Minibinder design against MopA

A tryptophan on a helix of the molybdenum-pterin-binding protein MopA, from Pseudomonadota, offers a broad aromatic surface between a lysine and a short strand. That patch is the site for a 71-residue minibinder. Every structure and outcome here is computed, and none is measured.

Target sequence: MAMPRSTPPTAPRRAIRPRVYLEPDASVGPGKIDLLRRIDATRSISAAARSMGMSYKRAWQLVDALNRDIGAPVVATATGGRGGGGASLTERGRALVDRYAALEDRLNAAAAPELASLQALVRRTR

Starting binder: NKKQELLRKIAQKLQREAWKEVAEEEKKMEEEKAKNGEKSDLTDEEMKKLFEKTTKKYRKKYEKIKRKVLQ

Structure prediction before any mutation:
């Protein structure tokens, strides 16, 4: 008896996971948002990367890209708390995650009929 | 209050500078590796050490500024 994994380690996947382009040059997609959520949950960029099967360098590059795109840091490490490791979302990073989630929820709700229509194609034989 | 808002703006600026410094140093180290005929990408351990070093530097810098502002 082969059983798929029954418990995902992160939030459930949504059918529509948008990549959003914002002026002047920002690009925010589900991969970057998932990384921010994992940083929030683990308080560590290293632990977040590990939980997502992602190299530390790749995780760092994604956060750096978000910082540049948003024009402000979305992750705080240098100015908070005591020394050592630890990472947290900034106020701007929290807002980004929350507003992206709201957008994602609304898009999935609005497109439910079209999603059902697409789903009907997946199980066709021949 | 004005002091808290000033510190928030300073923290944001220093955080941007810290991220920029890591990115610049990463490129410099990768260029040096390429000149030596090595694989240019930094390893995860190298990147982690670079980030930790830079974070510590900027945390100390912020603490000095914070003390001056709160005087």
């Amino acid at each position: 008896m082969a059983m798929p994994r029954s418990t995902p380690p992160t939030a459930p996947r949504r059918a529509i996971r948008p990549r959003v382009y914002l002026e002047p040059d920002a690009s925010v997609g589900p991969g970057k948002i998932d990384l921010l959520r994992r940083i929030d949950a683990t308080r560590s960029i290293s632990a977040a990367a590990r939980s997502m099967g992602m190299s530390y360098k790749r995780a760092w590059q994604l956060v750096d890209a978000l910082n540049r795109d948003i024009g402000a840091p979305v992750v705080a490490t240098a100015t908070g708390g005591r020394g050592g490791g630890g990472a947290s979302l900034t106020e701007r990073g929290r807002a980004l995650v929350d507003r992206y989630a709201a957008l994602e929820d609304r898009l999935n709700a609005a497109a439910a009929p079209e999603l059902a229509s697409l789903q009907a194609l997946v199980r066709r034989t021949r | 209050n004005k002091k808290q808002e000033l510190l928030r703006k300073i923290a944001q600026k220093l955080q941007r500078e810290a991220w920029k410094e890591v990115a610049e140093e990463e490129k410099k180290m990768e260029e040096e590796k390429a000149k030596n005929g090595e694989k240019s990408d930094l390893t995860d351990e190298e990147m982690k050490k670079l980030f930790e070093k830079t974070t510590k530097k900027y945390r100390k810098k912020y603490e000095k500024i914070k003390r001056k502002v709160l005087q």

The binder's two helices flank the target's Trp60, with Trp19 on the first and Phe51 on the second. Each mutant is built from the best design so far, the incumbent, and compared with it.

1. Applied to the starting design, F51I with R59Q is predicted to disfavor binding. Binder Phe51 packs against the target's Ile45, Tyr56, Trp60 and Thr77, while Arg59 lies on target Ala78 and shares a backbone hydrogen bond with it. The mutant cannot be placed reliably. Isoleucine may cover this aromatic patch poorly, though either replacement could be responsible.

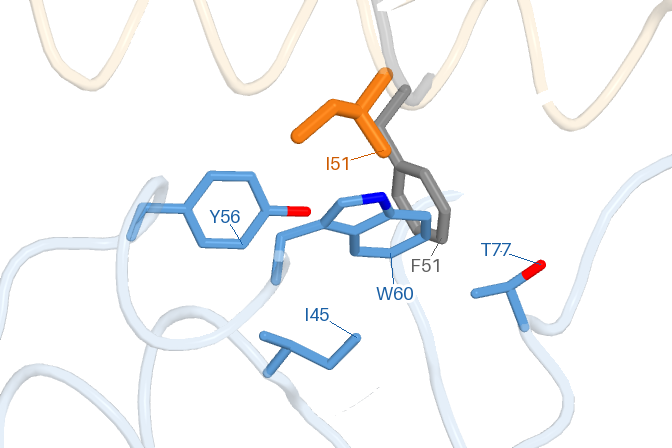
F51I near target Ile45, Tyr56, Trp60 and Thr77, with the old side chain gray, the new one orange and target residues blue. Dashes in these pictures mark polar contacts in a single prediction; the discussion ignores those that don't recur across predictions.

2. Y58E with Y62I strengthens predicted binding. Binder Tyr58 only grazes target Ala78, whereas Glu58 hydrogen-bonds to target Thr77. That bond may outweigh two losses: Ile62 drops the tyrosine's contact with target Thr79, and binder Gln15 leaves target Pro73. Both replacements carry forward.

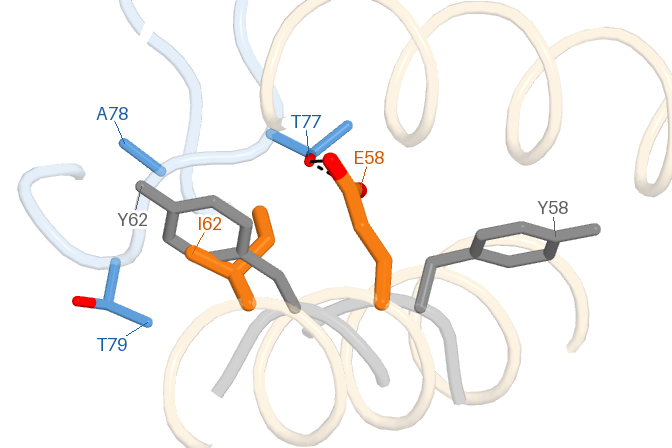
Y58E and Y62I near target Thr77, Ala78 and Thr79.

3. Calculations indicate that A23Q, F51Y and E58V together strongly disfavor complex formation. The mutant has no dependable docking. Valine cannot make Glu58's side-chain hydrogen bond, tyrosine adds a hydroxyl to a packed ring, and glutamine adds bulk beside target Trp60. Any of these could matter.

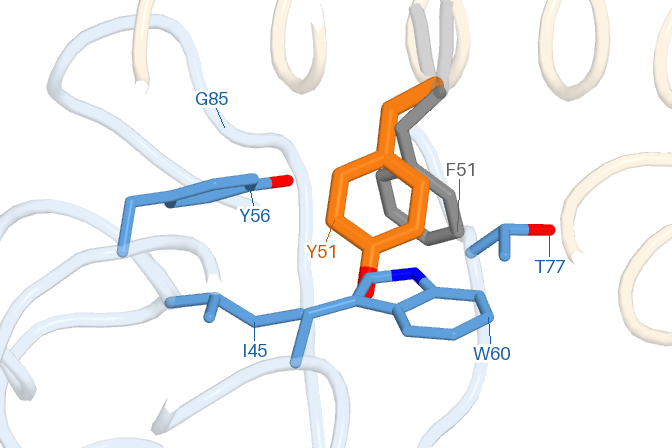
F51Y, overlaid on the earlier pose, near target Ile45, Tyr56, Trp60 and Thr77.

4. Against the target, the E30D and M47N form is predicted to perform far worse than the incumbent. Binder Glu30 forms a salt bridge with target Lys57, and Met47 spans target Tyr56, Lys57 and Trp60. No trustworthy complex emerges, perhaps because aspartate has less reach and asparagine puts a short polar group against nonpolar surface.

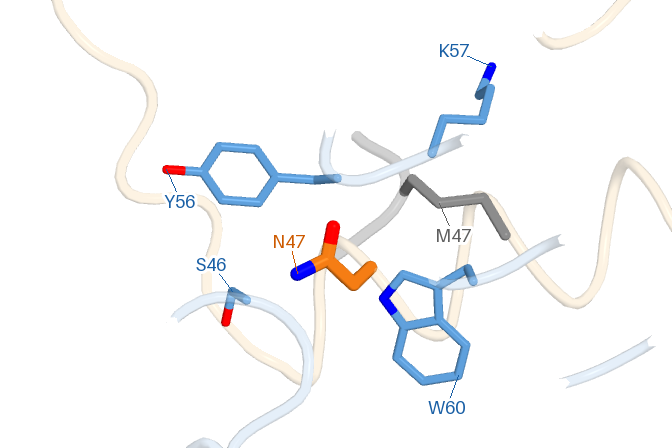
M47N near target Ser46, Tyr56, Lys57 and Trp60.

5. All told, the F51H and E58T mutant is expected to bind much more weakly. Its position on the target is uncertain. Histidine offers target Ile45 and Trp60 a smaller, more polar ring than phenylalanine, and threonine may be too short to keep Glu58's bond to target Thr77.

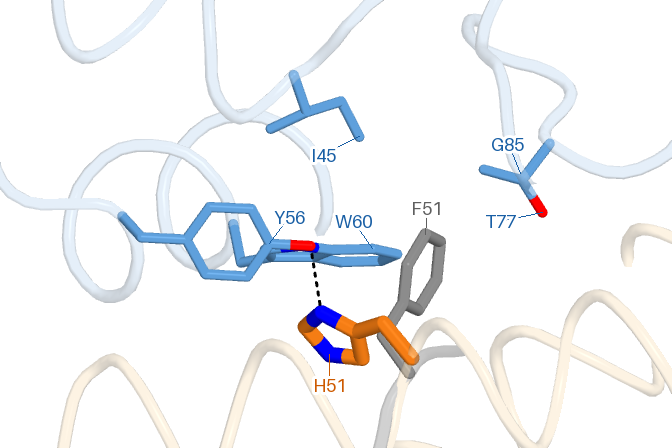
F51H near target Ile45, Tyr56, Trp60 and Thr77.

6. Modelling suggests that V22I with K48M greatly hinders recognition of the target. Binder Val22 rests on target Trp60 and Lys48 on target Tyr56. Both replacements look able to pack, so the old contacts do not readily explain why no convincing complex forms. Crowding at 22 and lost charge at 48 are possibilities.

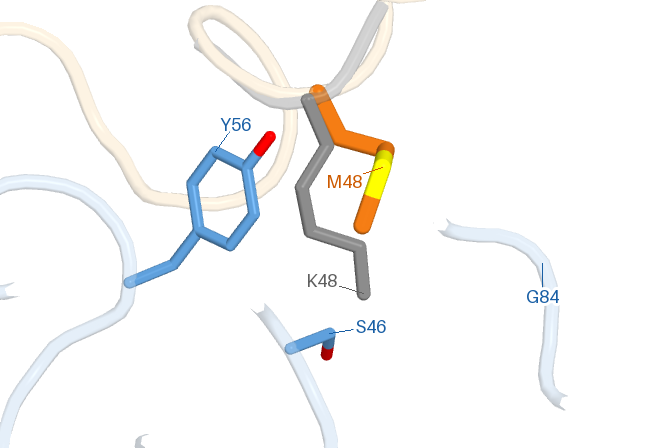
K48M, overlaid on the earlier pose, near target Ser46, Tyr56 and Gly84.

7. Applied to the incumbent, Q15I with A23E is predicted to disfavor binding heavily. Binder Gln15 lies against target Ala76, and Ala23 just brushes target Trp60. The mutant finds no clear placement. A branched side chain may fit the strand poorly, or a carboxylate may be unwelcome beside the tryptophan.

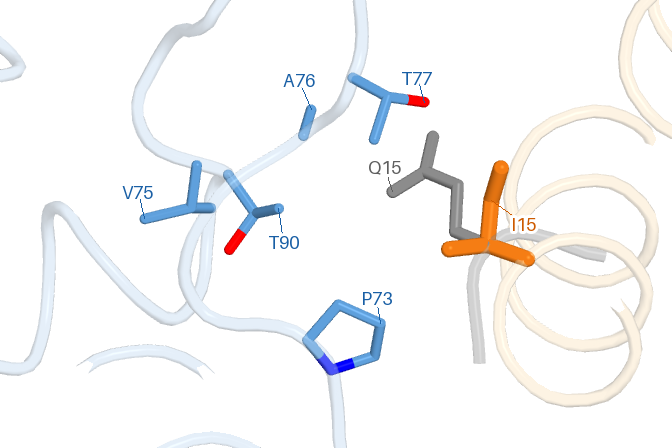
Q15I, overlaid on the earlier pose, near target Pro73, Val75, Ala76 and Thr77.

8. A23I, F51M and R59S together sharply weaken predicted binding, leaving the complex ill defined. Binder Ala23 and Arg59 make only marginal contacts in the incumbent, so suspicion falls on trading Phe51's flat ring for flexible methionine. Isoleucine could also crowd target Trp60.

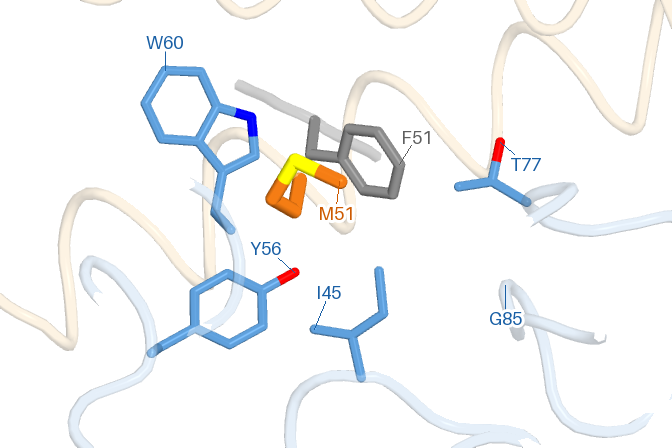
F51M near target Ile45, Tyr56, Trp60 and Thr77.

9. Calculations indicate that R16Q, E26F and F51L together strongly disfavor complex formation. They alter the binder's contact with target Pro73, remove a salt bridge to target Lys57 and take a ring away from target Trp60. No reliable arrangement results, and the three effects cannot be separated.

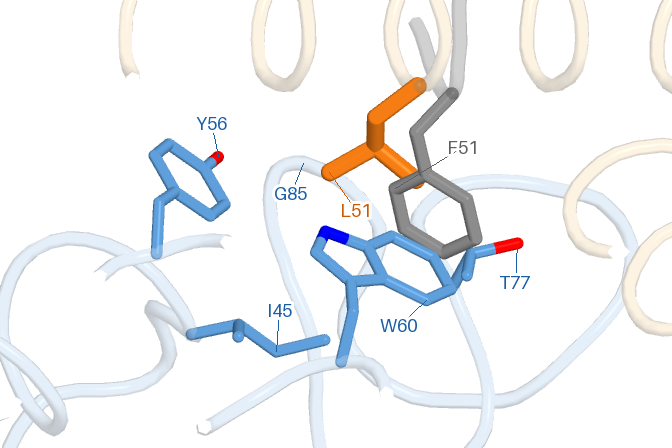
F51L near target Ile45, Tyr56, Trp60 and Thr77.

10. The E30Q and R59Q form is predicted to perform far worse than the incumbent. Its docking is unresolved. Binder Arg59 only skims target Ala78, so neutralizing Glu30's salt bridge to target Lys57 is the more evident loss. With mutant 4, this hints that both charge and reach matter at 30.

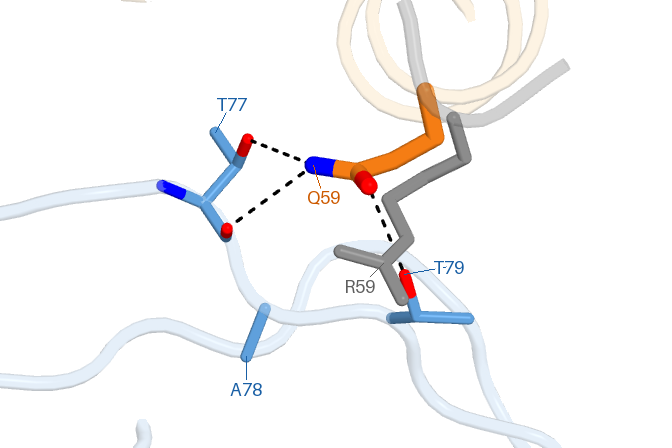
R59Q near target Thr77, Ala78 and Thr79.

11. Overall, the K48M and F51I mutant is expected to bind much more weakly. It changes the side chains resting on target Tyr56 and Trp60, and cannot be positioned with confidence. Both replacements have appeared in other losing mutants, which casts doubt on each without isolating either.

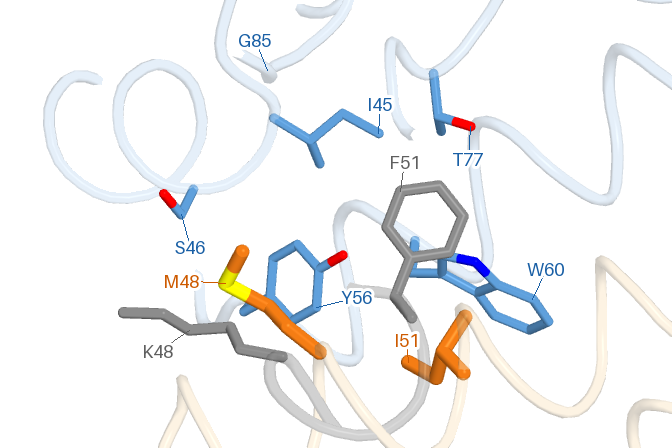
F51I and K48M near target Ile45, Ser46, Tyr56, Trp60 and Thr77.

12. Modelling suggests that Q15V with W19N severely hinders recognition. Binder Trp19 covers target Trp60, Val63, Asp64 and Val75, bridging helix and strand. Small, polar asparagine probably cannot fill that space, and valine also changes the contact with target Ala76. No credible complex remains.

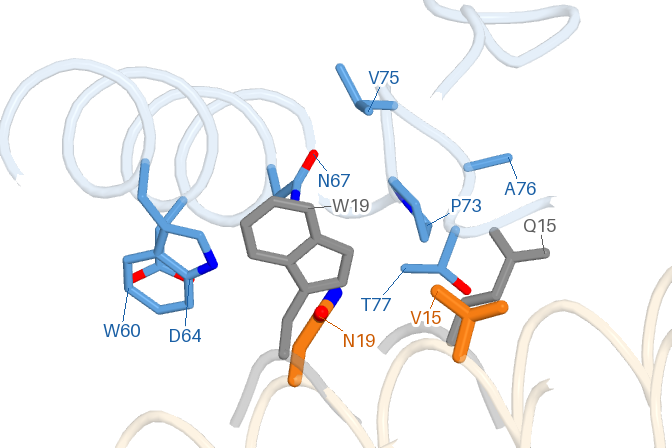
W19N and Q15V, overlaid on the earlier pose, near target Trp60, Asp64, Pro73, Val75 and Ala76.

13. Applied to the incumbent, R16K with W19L is predicted to disfavor binding strongly. Lysine keeps the charge of binder Arg16, which lies on target Pro73, and leucine keeps position 19 hydrophobic. The placement is nonetheless uncertain, suggesting that tryptophan's size and shape matter.

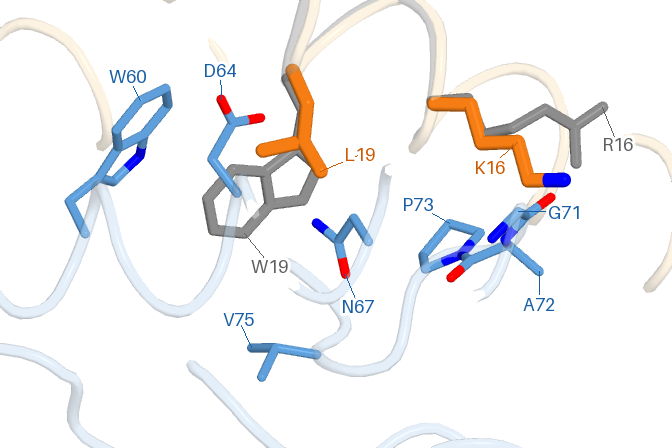
W19L and R16K, overlaid on the earlier pose, near target Trp60, Asp64, Pro73 and Val75.

14. R59T with I62Y strengthens predicted binding. The restored Tyr62 packs on target Thr79 again, while Thr59 grazes both that residue and target Ala78. Elsewhere, binder Glu26 gains a hydrogen bond to target Gln61, and Phe51 loses touch with target Ile45. Better coverage of Thr79 may explain the gain, and both replacements are kept.

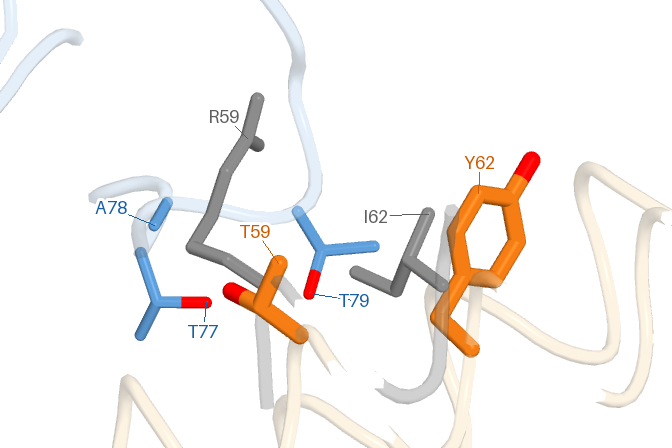
R59T and I62Y near target Thr77, Ala78 and Thr79.

15. Calculations indicate that A18I with K28R strongly favors complex formation. Binder Ile18 lightly touches target Thr77, where alanine has no lasting contact, and position 28 makes none before or after. Binder Trp19 leaves Thr77, packs on target Ile45 and hydrogen-bonds to the backbone of target Val75. Isoleucine may help seat the tryptophan, though its effect is not isolated. Both carry forward.

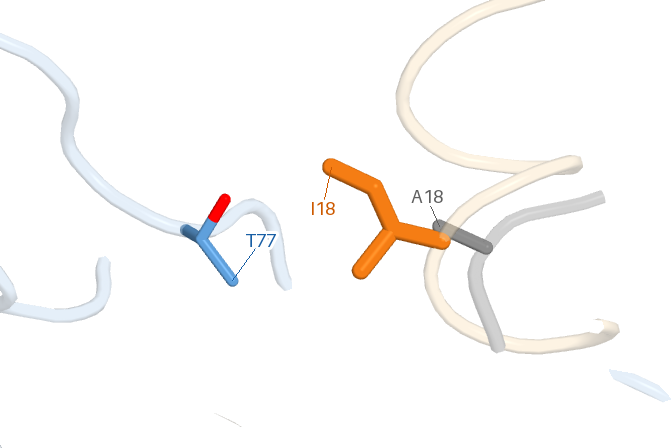
A18I near target Thr77.

16. The V22S, E26Q and E52D form is predicted to perform better than the incumbent. Binder Ser22 packs on target Trp60 as valine does, and position 52 has no steady contact either way. Gln26 gives up the salt bridge to target Lys57 and the hydrogen bond to target Gln61, keeping only light contacts. Binder Trp19 adds packing on target Pro73, but the contacts explain little of the gain. All three are kept.

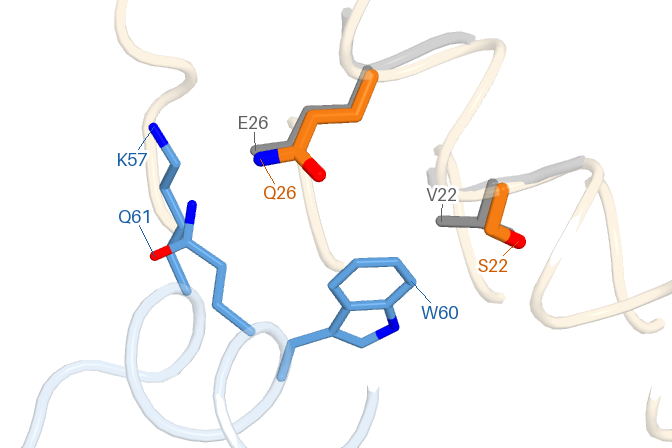
E26Q and V22S near target Lys57, Trp60 and Gln61.

Mutant 16 is the best design overall, with a confidently modelled interface and far better predicted binding than the start. It carries A18I, V22S, E26Q, K28R, E52D, Y58E and R59T.

Final binder: NKKQELLRKIAQKLQREIWKESAEEQKRMEEEKAKNGEKSDLTDEEMKKLFDKTTKKETKKYEKIKRKVLQ

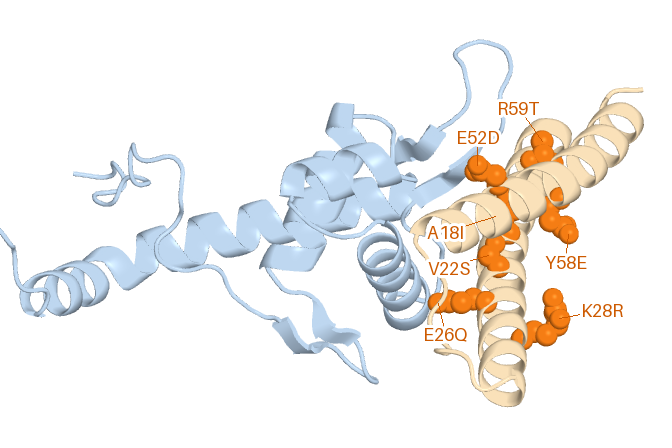
The final complex, with the target pale blue, the binder pale orange and side chains that differ from the start as orange spheres.

The predictions favor a binder that surrounds target Trp60 with Trp19, Met47 and Phe51. Tryptophan at 19 reaches from the target's helix to its strand and hydrogen-bonds to the Val75 backbone. Every mutant that replaces one of these three fares worse, although always alongside other replacements.

Around that core, the models favor acidic binder residues facing target Lys57: Glu30 and Asp41 form salt bridges, and Asp44 bonds to its backbone. The charge at 26 appears dispensable. Binder Lys48 packs on target Tyr56 and hydrogen-bonds to target Ser46. Along the target's Pro73 to Thr79 stretch, binder Gln15 supplies a hydrogen bond, and Arg16, Ile18, Thr55 and Lys56 supply packing. Positions 58, 59 and 62 change in improved mutants but are not among the final interface's main contacts.

The predictions favor keeping binder positions 22 and 23 small. They argue against smaller or more polar side chains at 19, 47 and 51, against shortening or neutralizing Glu30, and against methionine at 48.